Client: A tyrosine on one of the target's strands stands out in this site, with both antibody chains gathered around it. The target is a DUF2283 domain-containing protein from Pseudomonas aeruginosa, and the binder is an antibody Fv.

Target sequence: MAVMGVVCGYHASLPRYAVRTDDGFAIVDVLVGELRIGDSVRGPLENNGMAVLINRTTGELVEVAVEAVHASQDAAESLLRRK

Starting Fv: VH: QVQLVQSGAEVKKPGSSVKVSCKASGGTLDDSIIGWVRQAPGQGLEWVGSVDWDYGTTNYARKFQGRVTITADKSSNIAYMELTSLRFEDTAVYYCARAGEFFLKYEGVSYSNAMDVWGQGTTVTVSS VL: QSALTQPPSASGSPGQSVTISCTGTYNDPGYLPAVSWYQQHAGKVPKLMIFEVSYRASGVPDRFSGSKSGNTASLTVSGLQAEDEADYYCSSHKPGSGYQVFGGGTKLTVL

The predicted pose of the binder on its target:
């Protein structure tokens, strides 16, 4: 299932990002590629696990591990801290 | 709000080492990056390195690699910066500073990933 | 290797606006992430003014604003006041790396 989202957060020292979707936040760890604040992405952000996103802003593929989906803001903040 | 209190001024000889402490009070350093920034007399700010308080991950500026060690002691709520093989040009004020470990933009900003709390500075003088 | 370039000085009269630039020289042109601005009065510790390009830190008056275009960030101080006389530093860090750099600083003089 592919969803659209916008990159809206990051961790200072880990390759972890928050993506805002219509159904809350997805938290992803980037394995290959880049995400930047404001990038539009499309991909399987409905389930945890390994995924490939399309970075629609750059046109590049980004390999991620989806750590959480449908997170509230409080949950996203906690997961960005890895707690 | 957390405050950072640093150890007192040091006078050191060339070739020696210095270890500066940075203690948090009024709060904890959980979820923080502790950065170290120095400023030589009449000069600008220079990033030395940092430690991720939660994970212990360090990053050092290239010019200090091999001479600096930054650590976090969670039990005492103190961060340390140790600089070895001191030279005259290491004479500076050394600041510790806390940054939030993440940034999130959603209907406002939840946290800053910039250095929003600074210690008072520790003057290190390298003199023979 | 990279550095952030700032003009060494800037000046303005009370009530005017002054803009201080910060240009990245990273090997990734057009990329200047997580820009912050710090104010330092003589003999004092630095104070965070702006983070993530344009967000004001708590207690910073709205006459301080930040922006970015390409590889250049700007700090604008409008309605210049005597107490704005200070050194101003930009900084940048790449998310996920923990690595930071500072600009060389700009001495702002209020005439």
């Amino acid at each position: 299932m592919a969803v659209m989202g916008v990159v809206c957060g990051y961790h200072a020292s880990l390759p972890r990002y928050a993506v805002r979707t219509d159904d809350g936040f997805a938290i992803v760890d980037v394995l290959v590629g880049e995400l930047r604040i404001g990038d539009s992405v499309r991909g399987p952000l409905e389930n945890n696990g390994m995924a490939v996103l399309i970075n629609r802003t750059t046109g590049e593929l980004v390999e991620v591990a989806v750590e959480a989906v449908h997170a509230s803001q409080d949950a996203a903040e906690s997961l960005l801290r890895r707690k | 709000q957390v405050q950072l209190v640093q150890s007192g001024a040091e006078v050191k000889k060339p070739g020696s080492s210095v270890k500066v402490s940075c203690k948090a009070s009024g709060g904890t350093l959980d979820d923080s990056i502790i950065g170290w920034v120095r400023q030589a007399p009449g000069q600008g700010l220079e990033w030395v390195g940092s430690v991720d308080w939660d994970y212990g991950t360090t990053n050092y500026a290239r010019k200090f690699q091999g001479r600096v060690t930054i650590t976090a002691d969670k039990s005492s709520n103190i961060a340390y910066m140790e600089l070895t093989s001191l030279r005259f040009e290491d004479t500076a004020v050394y600041y510790c500073a806390r940054a939030g470990e993440f940034f999130l933009k959603y209907e406002g900003v939840s946290y800053s990933n910039a250095m929003d709390v600074w210690g008072q500075g520790t003057t290190v003088t390298v003199s023979s | 290797q990279s550095a952030l370039t700032q003009p060494p000085s800037a000046s303005g009269s009370p009530g005017q606006s002054v803009t201080i630039s910060c240009t990245g020289t990273y090997n990734d042109p057009g990329y200047l992430p997580a820009v912050s601005w710090y104010q330092q009065h003589a003999g004092k510790v630095p104070k965070l003014m702006i983070f993530e390009v344009s967000y004001r830190a708590s207690g910073v008056p709205d006459r301080f604003s930040g922006s970015k275009s390409g590889n250049t960030a700007s700090l604008t101080v409008s309605g210049l006041q005597a107490e704005d006389e200070a050194d101003y530093y930009c900084s940048s860090h790449k998310p996920g790396s923990g690595y930071q750099v500072f600009g060389g600083g700009t001495k702002l003089t209020v005439l």

How do they meet?

Consultant: All structures and outcomes here are computed, not measured. HC and LC mark the antibody's heavy and light chains, each numbered sequentially, and residues without a prefix belong to the target.

That tyrosine is Y10. CDR-H3 runs along its strand, from C8 to the loop at A12, and also touches a helix bearing E77, L80 and R81. CDR-L3 meets the A12 loop, while CDR-L1 reaches R36. Each design is compared with the baseline, the best so far.

Client: What does HC F102Y do in CDR-H3?

Consultant: Predicted affinity is much higher, and this design becomes the baseline. Both rings rest against E77, L80 and R81 on the helix. Tyrosine adds a hydroxyl, which could suit those charged neighbours, but the contacts are unchanged in this model and do not explain the gain.

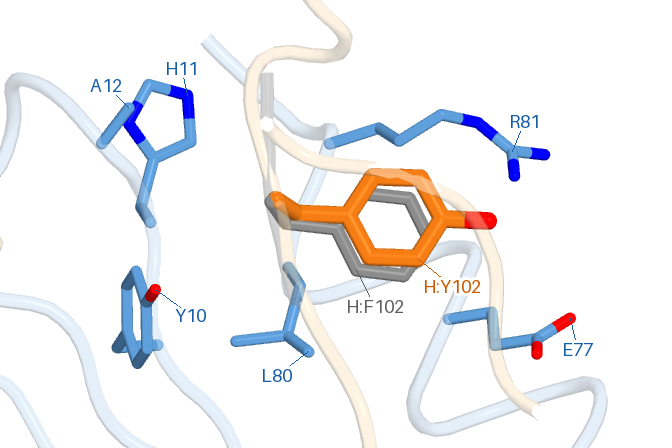
HC F102Y beside E77, L80 and R81, with the old side chain gray, the new one orange and target residues blue. Throughout, dashed lines are the polar contacts of just the one model drawn; the description keeps to bonds found in a majority of the models.

Client: And LC G96L, in CDR-L3?

Consultant: It comes out far behind in the prediction and is dropped. The glycine forms backbone hydrogen bonds with H11 and A12, whereas the leucine design cannot be placed reliably on the target. This close approach probably depends on glycine's small size or flexibility.

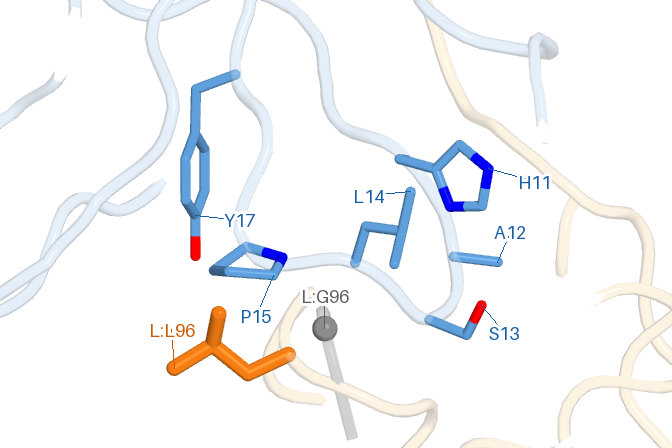
LC G96L with the target's H11, A12, L14 and P15.

Client: How does HC D52Q fare in CDR-H2?

Consultant: It is predicted to impair binding, so aspartate stays. HC D52 hydrogen-bonds to S13 in the baseline, but the longer, neutral glutamine finds no lasting partner. HC E101 also loses its contacts with H11, suggesting that the disturbance spreads to CDR-H3.

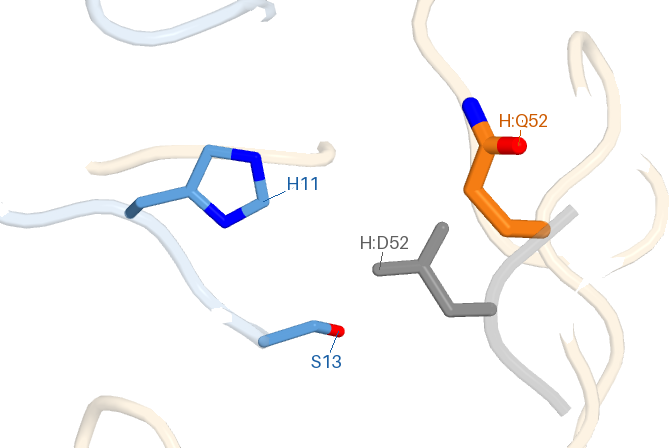
HC D52Q with the target's H11 and S13.

Client: What about LC G96P?

Consultant: Predicted affinity is lower, and glycine is kept. Proline touches L14 and P15, but the backbone bonds to H11 and A12 disappear, as does the one from LC G98 to A12. The new nonpolar contact apparently cannot make up for them. Together with the leucine result, this suggests the loop needs glycine here.

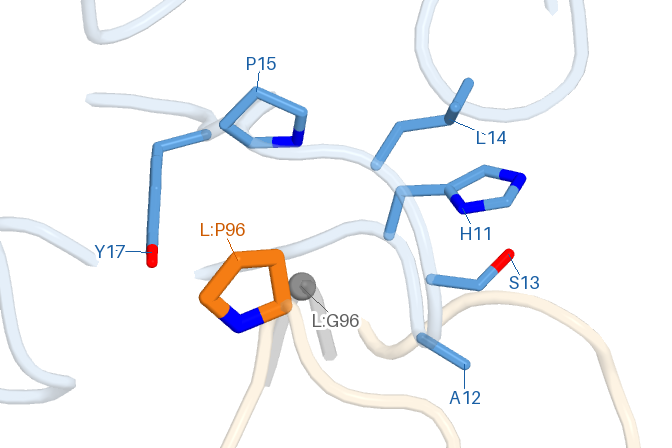
LC G96P with the target's H11, A12, L14 and P15.

Client: Suppose we make HC N113P + LC H93F, in CDR-H3 and CDR-L3.

Consultant: The pair is predicted to improve binding and joins the baseline. HC N113 touches and hydrogen-bonds to Y10, while LC H93 only grazes Y10 and A12. Proline and phenylalanine each settle against both target residues. Elsewhere, HC K105 gains contact with C8, HC Y106 leaves R20, and LC K94 loses a salt bridge to E34. A snugger nonpolar surround for Y10 and A12 may outweigh the losses, though neither substitution can be credited alone.

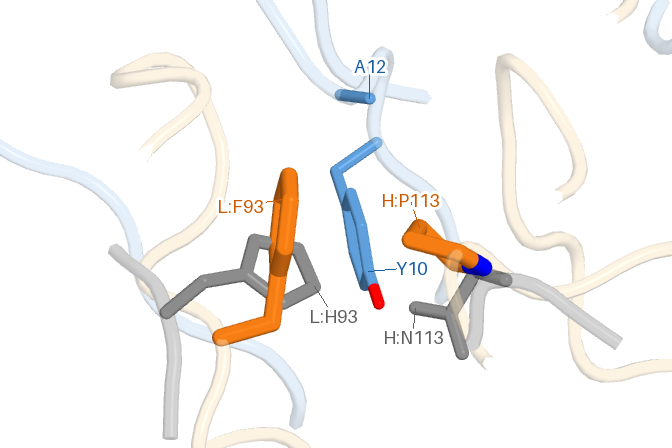
HC N113P + LC H93F with the target's Y10 and A12.

Client: Where does HC K105L leave us?

Consultant: Far behind in the prediction, so lysine remains. It lies against C8 and pairs with that residue's backbone, while leucine yields no trustworthy model of the complex. Leucine could in principle make the same backbone bond, so lysine's charge or unbranched shape may matter, but the contacts do not settle it.

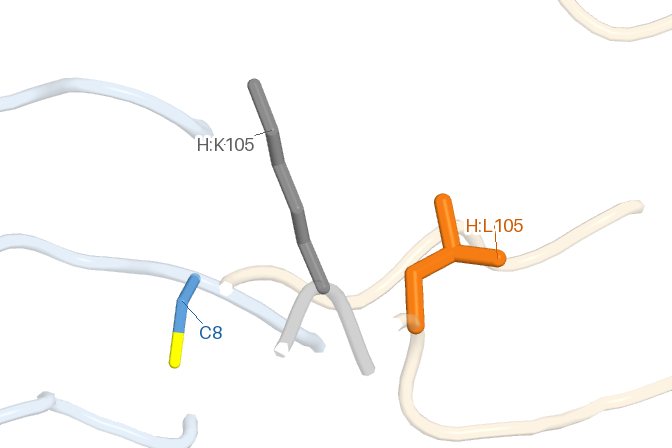
HC K105L with the target's C8.

Client: Next door, what happens with HC L104M?

Consultant: This substitution is predicted to be harmful and is set aside. Leucine sits among C8, F25, E77 and L80, between the strands and the helix. Methionine reaches A76 but gives up C8. Both are hydrophobic, so leucine's compact, branched shape is probably the better fit.

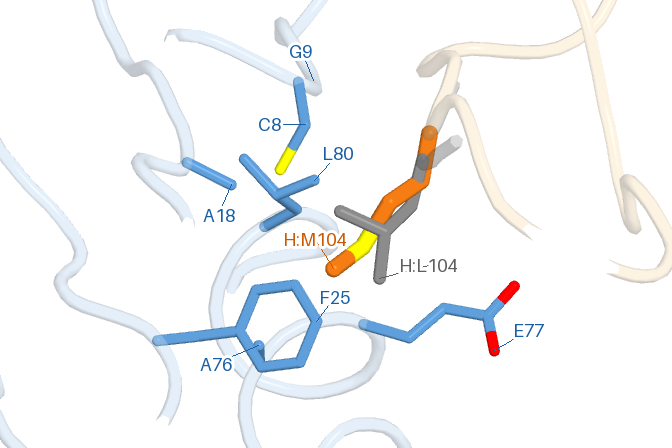
HC L104M with the target's C8, F25, A76, E77 and L80.

Client: And HC G100V, near the start of CDR-H3?

Consultant: Predicted affinity is much lower, so it is not carried forward. Glycine merely brushes A12, yet with valine the binding arrangement becomes uncertain. So faint a contact explains little. Valine may crowd the loop or restrict a bend that glycine allows.

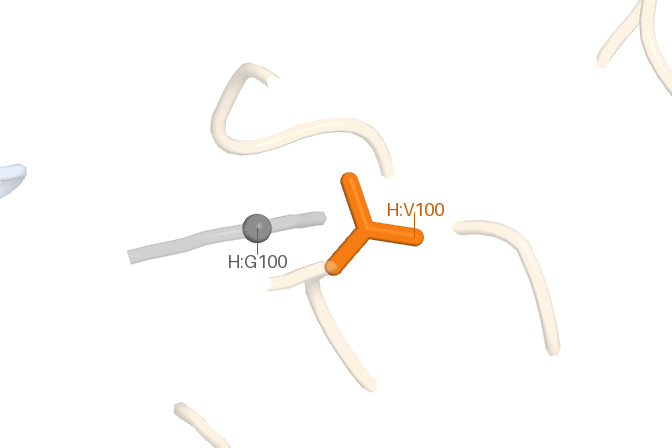
HC G100V, with no target residue close enough to be drawn.

Client: What comes of HC K105P + HC Y106R?

Consultant: Together they are predicted to impair binding severely, and the baseline stands. Proline loses the contact and backbone pairing with C8, bonding through its backbone to Q73 instead. Arginine keeps the tyrosine's contact with Q73, loses F25, and forms salt bridges with D74 and E77. HC L104 picks up A76, but HC F103 leaves I37 and LC D28 loses its salt bridge to R36.

The loop seems to shift toward the helix at the strand's expense, although the two substitutions' effects cannot be separated.

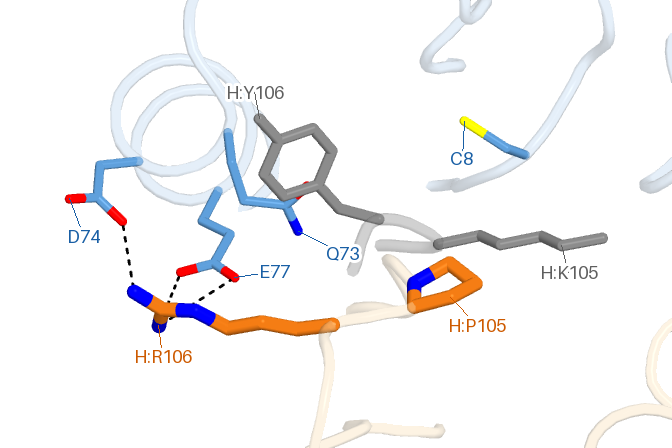
HC K105P + HC Y106R with C8, Q73, D74 and E77, the old binder laid onto the new pose.

Client: Further along CDR-H3, how about HC S110D?

Consultant: It comes out ahead in the prediction and becomes the baseline. Serine hydrogen-bonds to E77, whereas aspartate has no persistent contact with the target. The contacts do not account for the improvement, and an effect on loop shape is only a possibility.

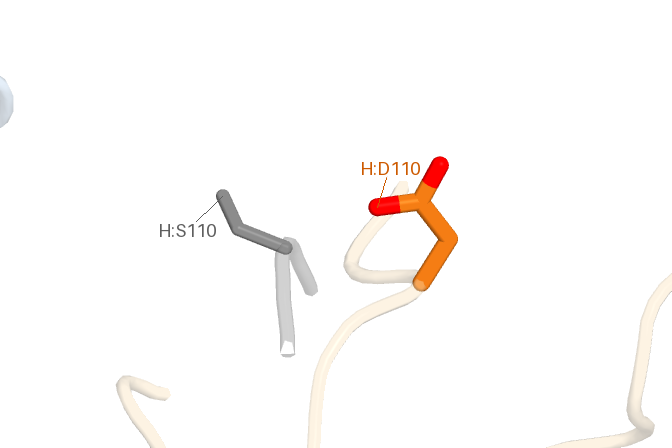
HC S110D, the old binder laid onto the new pose, with no target residue close enough to be drawn.

Client: What is the result for HC E101Y?

Consultant: Predicted affinity falls sharply, so glutamate stays. Tyrosine preserves the backbone bond with A12, and it also leans on R81 and hydrogen-bonds to its backbone. Meanwhile, HC D31 stops lying against R81. The ring may displace a better partner, or the lost negative charge may matter near this arginine.

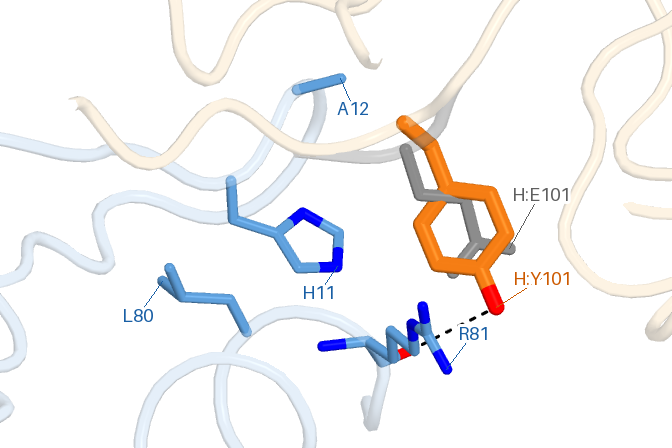
HC E101Y with the target's H11, A12, L80 and R81.

Client: What if we reverse the earlier substitution, with HC Y102F?

Consultant: The reversal comes out far behind in the prediction and is discarded. In the current baseline, tyrosine hydrogen-bonds to E77. Phenylalanine keeps the contacts with E77, L80 and R81 but cannot make that bond. New contacts from HC I33 to A12, HC D52 to S13 and HC Y55 to H11 do not compensate. The hydroxyl is now favored in both directions, plausibly because of E77.

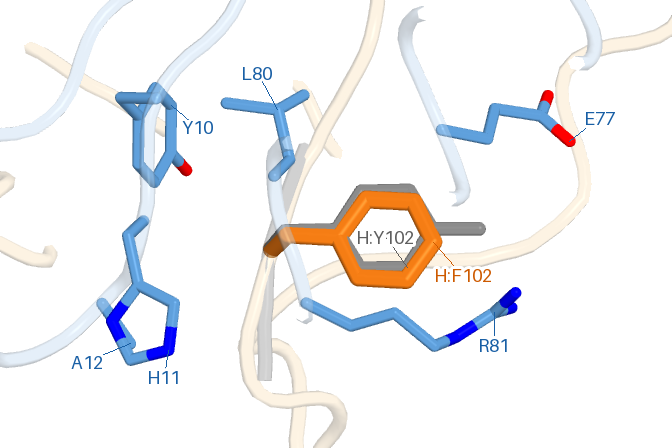
HC Y102F with the target's E77, L80 and R81.

Client: Over in CDR-L1, what does LC A34W do?

Consultant: It is predicted to be very harmful, and alanine is retained. Alanine just skims Y10, while tryptophan presses against Y10, R36 and I37. LC K94 regains its salt bridge to E34, and LC D28 moves away from that residue's like charge, but LC S97 loses its backbone bond with A12. Despite the apparent gains, the bulky ring may push the light chain out of position.

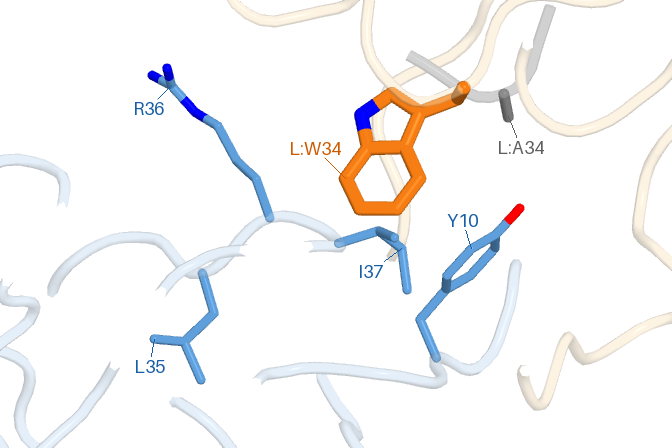
LC A34W with the target's Y10, R36 and I37.

Client: And HC Y102G?

Consultant: Predicted affinity is far lower, so tyrosine stays. Glycine gives up the hydrogen bond to E77 and the broad contact with the helix, leaving only glancing touches on Y10, H11, A12 and L80. HC E101 and HC Y111 move against R81 and HC Y106 against F25, while HC D31 loses its salt bridge to R81. These rearrangements apparently cannot replace the tyrosine.

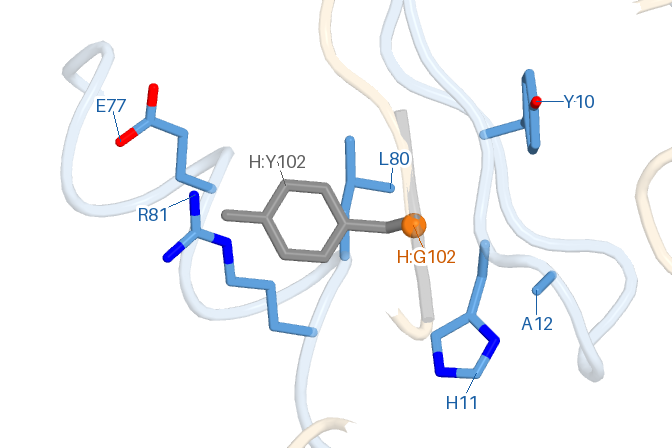
HC Y102G with the target's Y10, H11, A12, E77, L80 and R81.

Client: How does HC L104D + LC D28V turn out?

Consultant: The prediction puts it far behind, and neither substitution is kept. No dependable complex emerges. Aspartate would put a negative charge in leucine's largely hydrophobic niche, beside E77. Valine would relieve the repulsion between LC D28 and E34, but also remove the salt bridge to R36. Either change, or both, could be responsible.

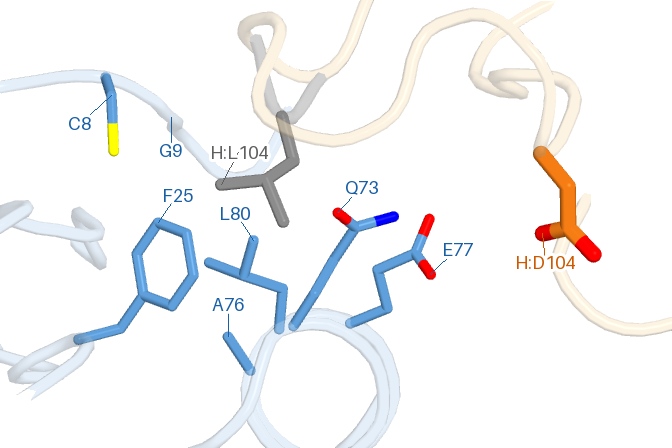
HC L104D near C8, F25, E77 and L80, with the variant laid onto the earlier design's pose.

Client: What about HC F103Y?

Consultant: It is predicted to impair binding, leaving the baseline as it is. Both residues pair with the backbone of Y10 and nestle against Y10 and I37. HC Y55 gains hydrogen bonds to the backbones of R81 and K83, but HC Y102 loses its bond to E77. The added hydroxyl finds no target partner and may nudge the neighbouring tyrosine out of place.

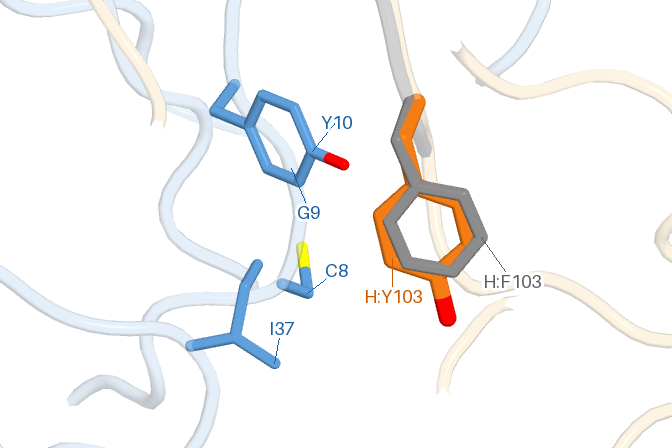
HC F103Y with the target's C8, G9, Y10 and I37.

Client: And the combination HC E101L + HC Y102R?

Consultant: Predicted affinity is much lower, and the pair is dropped. The baseline has a backbone bond to A12 and a tyrosine seated on the helix, while this design has no convincing placement. Arginine might pair with E77, but it would also sit near the positive R81 just as the neighbouring negative charge is removed. The individual effects remain unresolved.

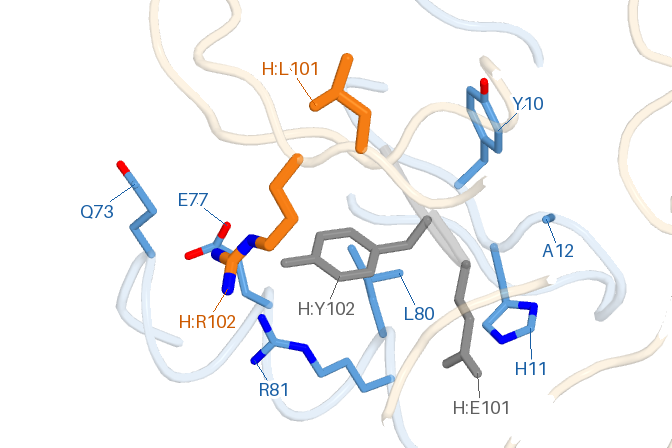
HC E101L + HC Y102R near A12, E77, L80 and R81, with the variant laid onto the earlier design's pose.

Client: In CDR-L3, what does LC S97A do?

Consultant: It comes out behind in the prediction, so serine remains. Serine shares a backbone hydrogen bond with A12, which alanine only brushes. LC D28 also moves away from E34, evidently without enough benefit. Since the lost bond belongs to the backbone, serine may act indirectly by shaping the loop.

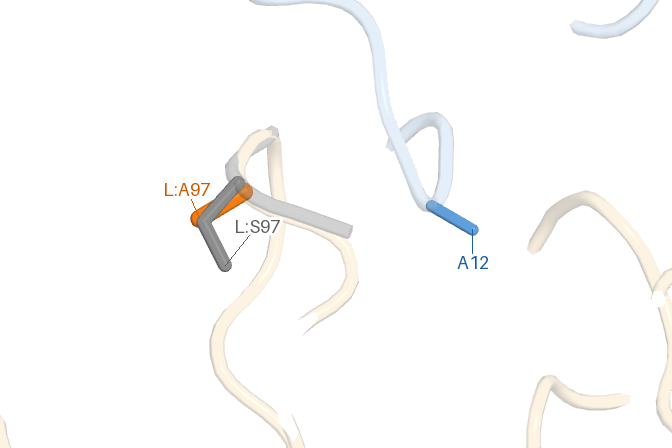
LC S97A with the target's A12.

Client: Which design is best overall?

Consultant: The one carrying HC F102Y + HC S110D + HC N113P + LC H93F. Its predicted affinity is much higher than that of the starting Fv, and its interface is modelled with confidence.

Final Fv: VH: QVQLVQSGAEVKKPGSSVKVSCKASGGTLDDSIIGWVRQAPGQGLEWVGSVDWDYGTTNYARKFQGRVTITADKSSNIAYMELTSLRFEDTAVYYCARAGEYFLKYEGVDYSPAMDVWGQGTTVTVSS VL: QSALTQPPSASGSPGQSVTISCTGTYNDPGYLPAVSWYQQHAGKVPKLMIFEVSYRASGVPDRFSGSKSGNTASLTVSGLQAEDEADYYCSSFKPGSGYQVFGGGTKLTVL

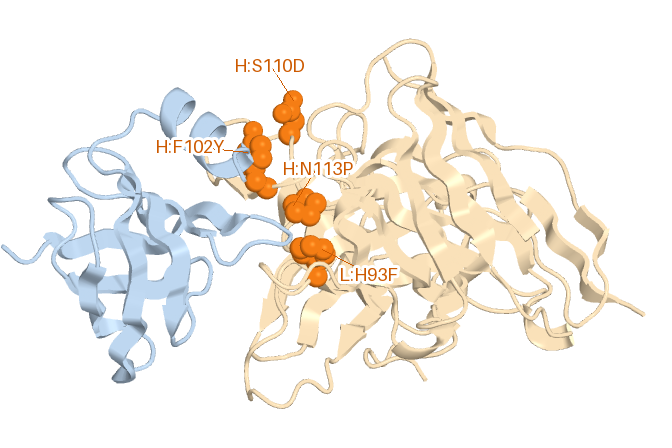
The whole final complex, with the target pale blue, the binder pale orange and side chains that differ from the start as orange spheres.

Client: So what does this target want from a binder?

Consultant: The predictions favor a CDR-H3 that pairs with the backbone at C8, Y10 and A12 while covering the adjacent helix. That means HC Y102 for a ring and hydroxyl beside E77, HC F103 for a plain aromatic ring against Y10 and I37, and HC L104 for a branched hydrophobic fit near F25 and L80. HC E101 and HC K105 are best left flanking them.

Around Y10 and A12, they favor the nonpolar pair HC P113 and LC F93, with LC G96 and LC S97 holding CDR-L3 against the target's backbone. At the edges, the preferred model has salt bridges from HC D31 to R81, HC D52 to K83 and LC D28 to R36. Aspartate is also favored at HC 110, for unclear reasons.

The predictions argue against adding bulk at HC G100, LC G96 or LC A34, removing the hydroxyl of HC Y102, or trading backbone pairing for extra side-chain contacts.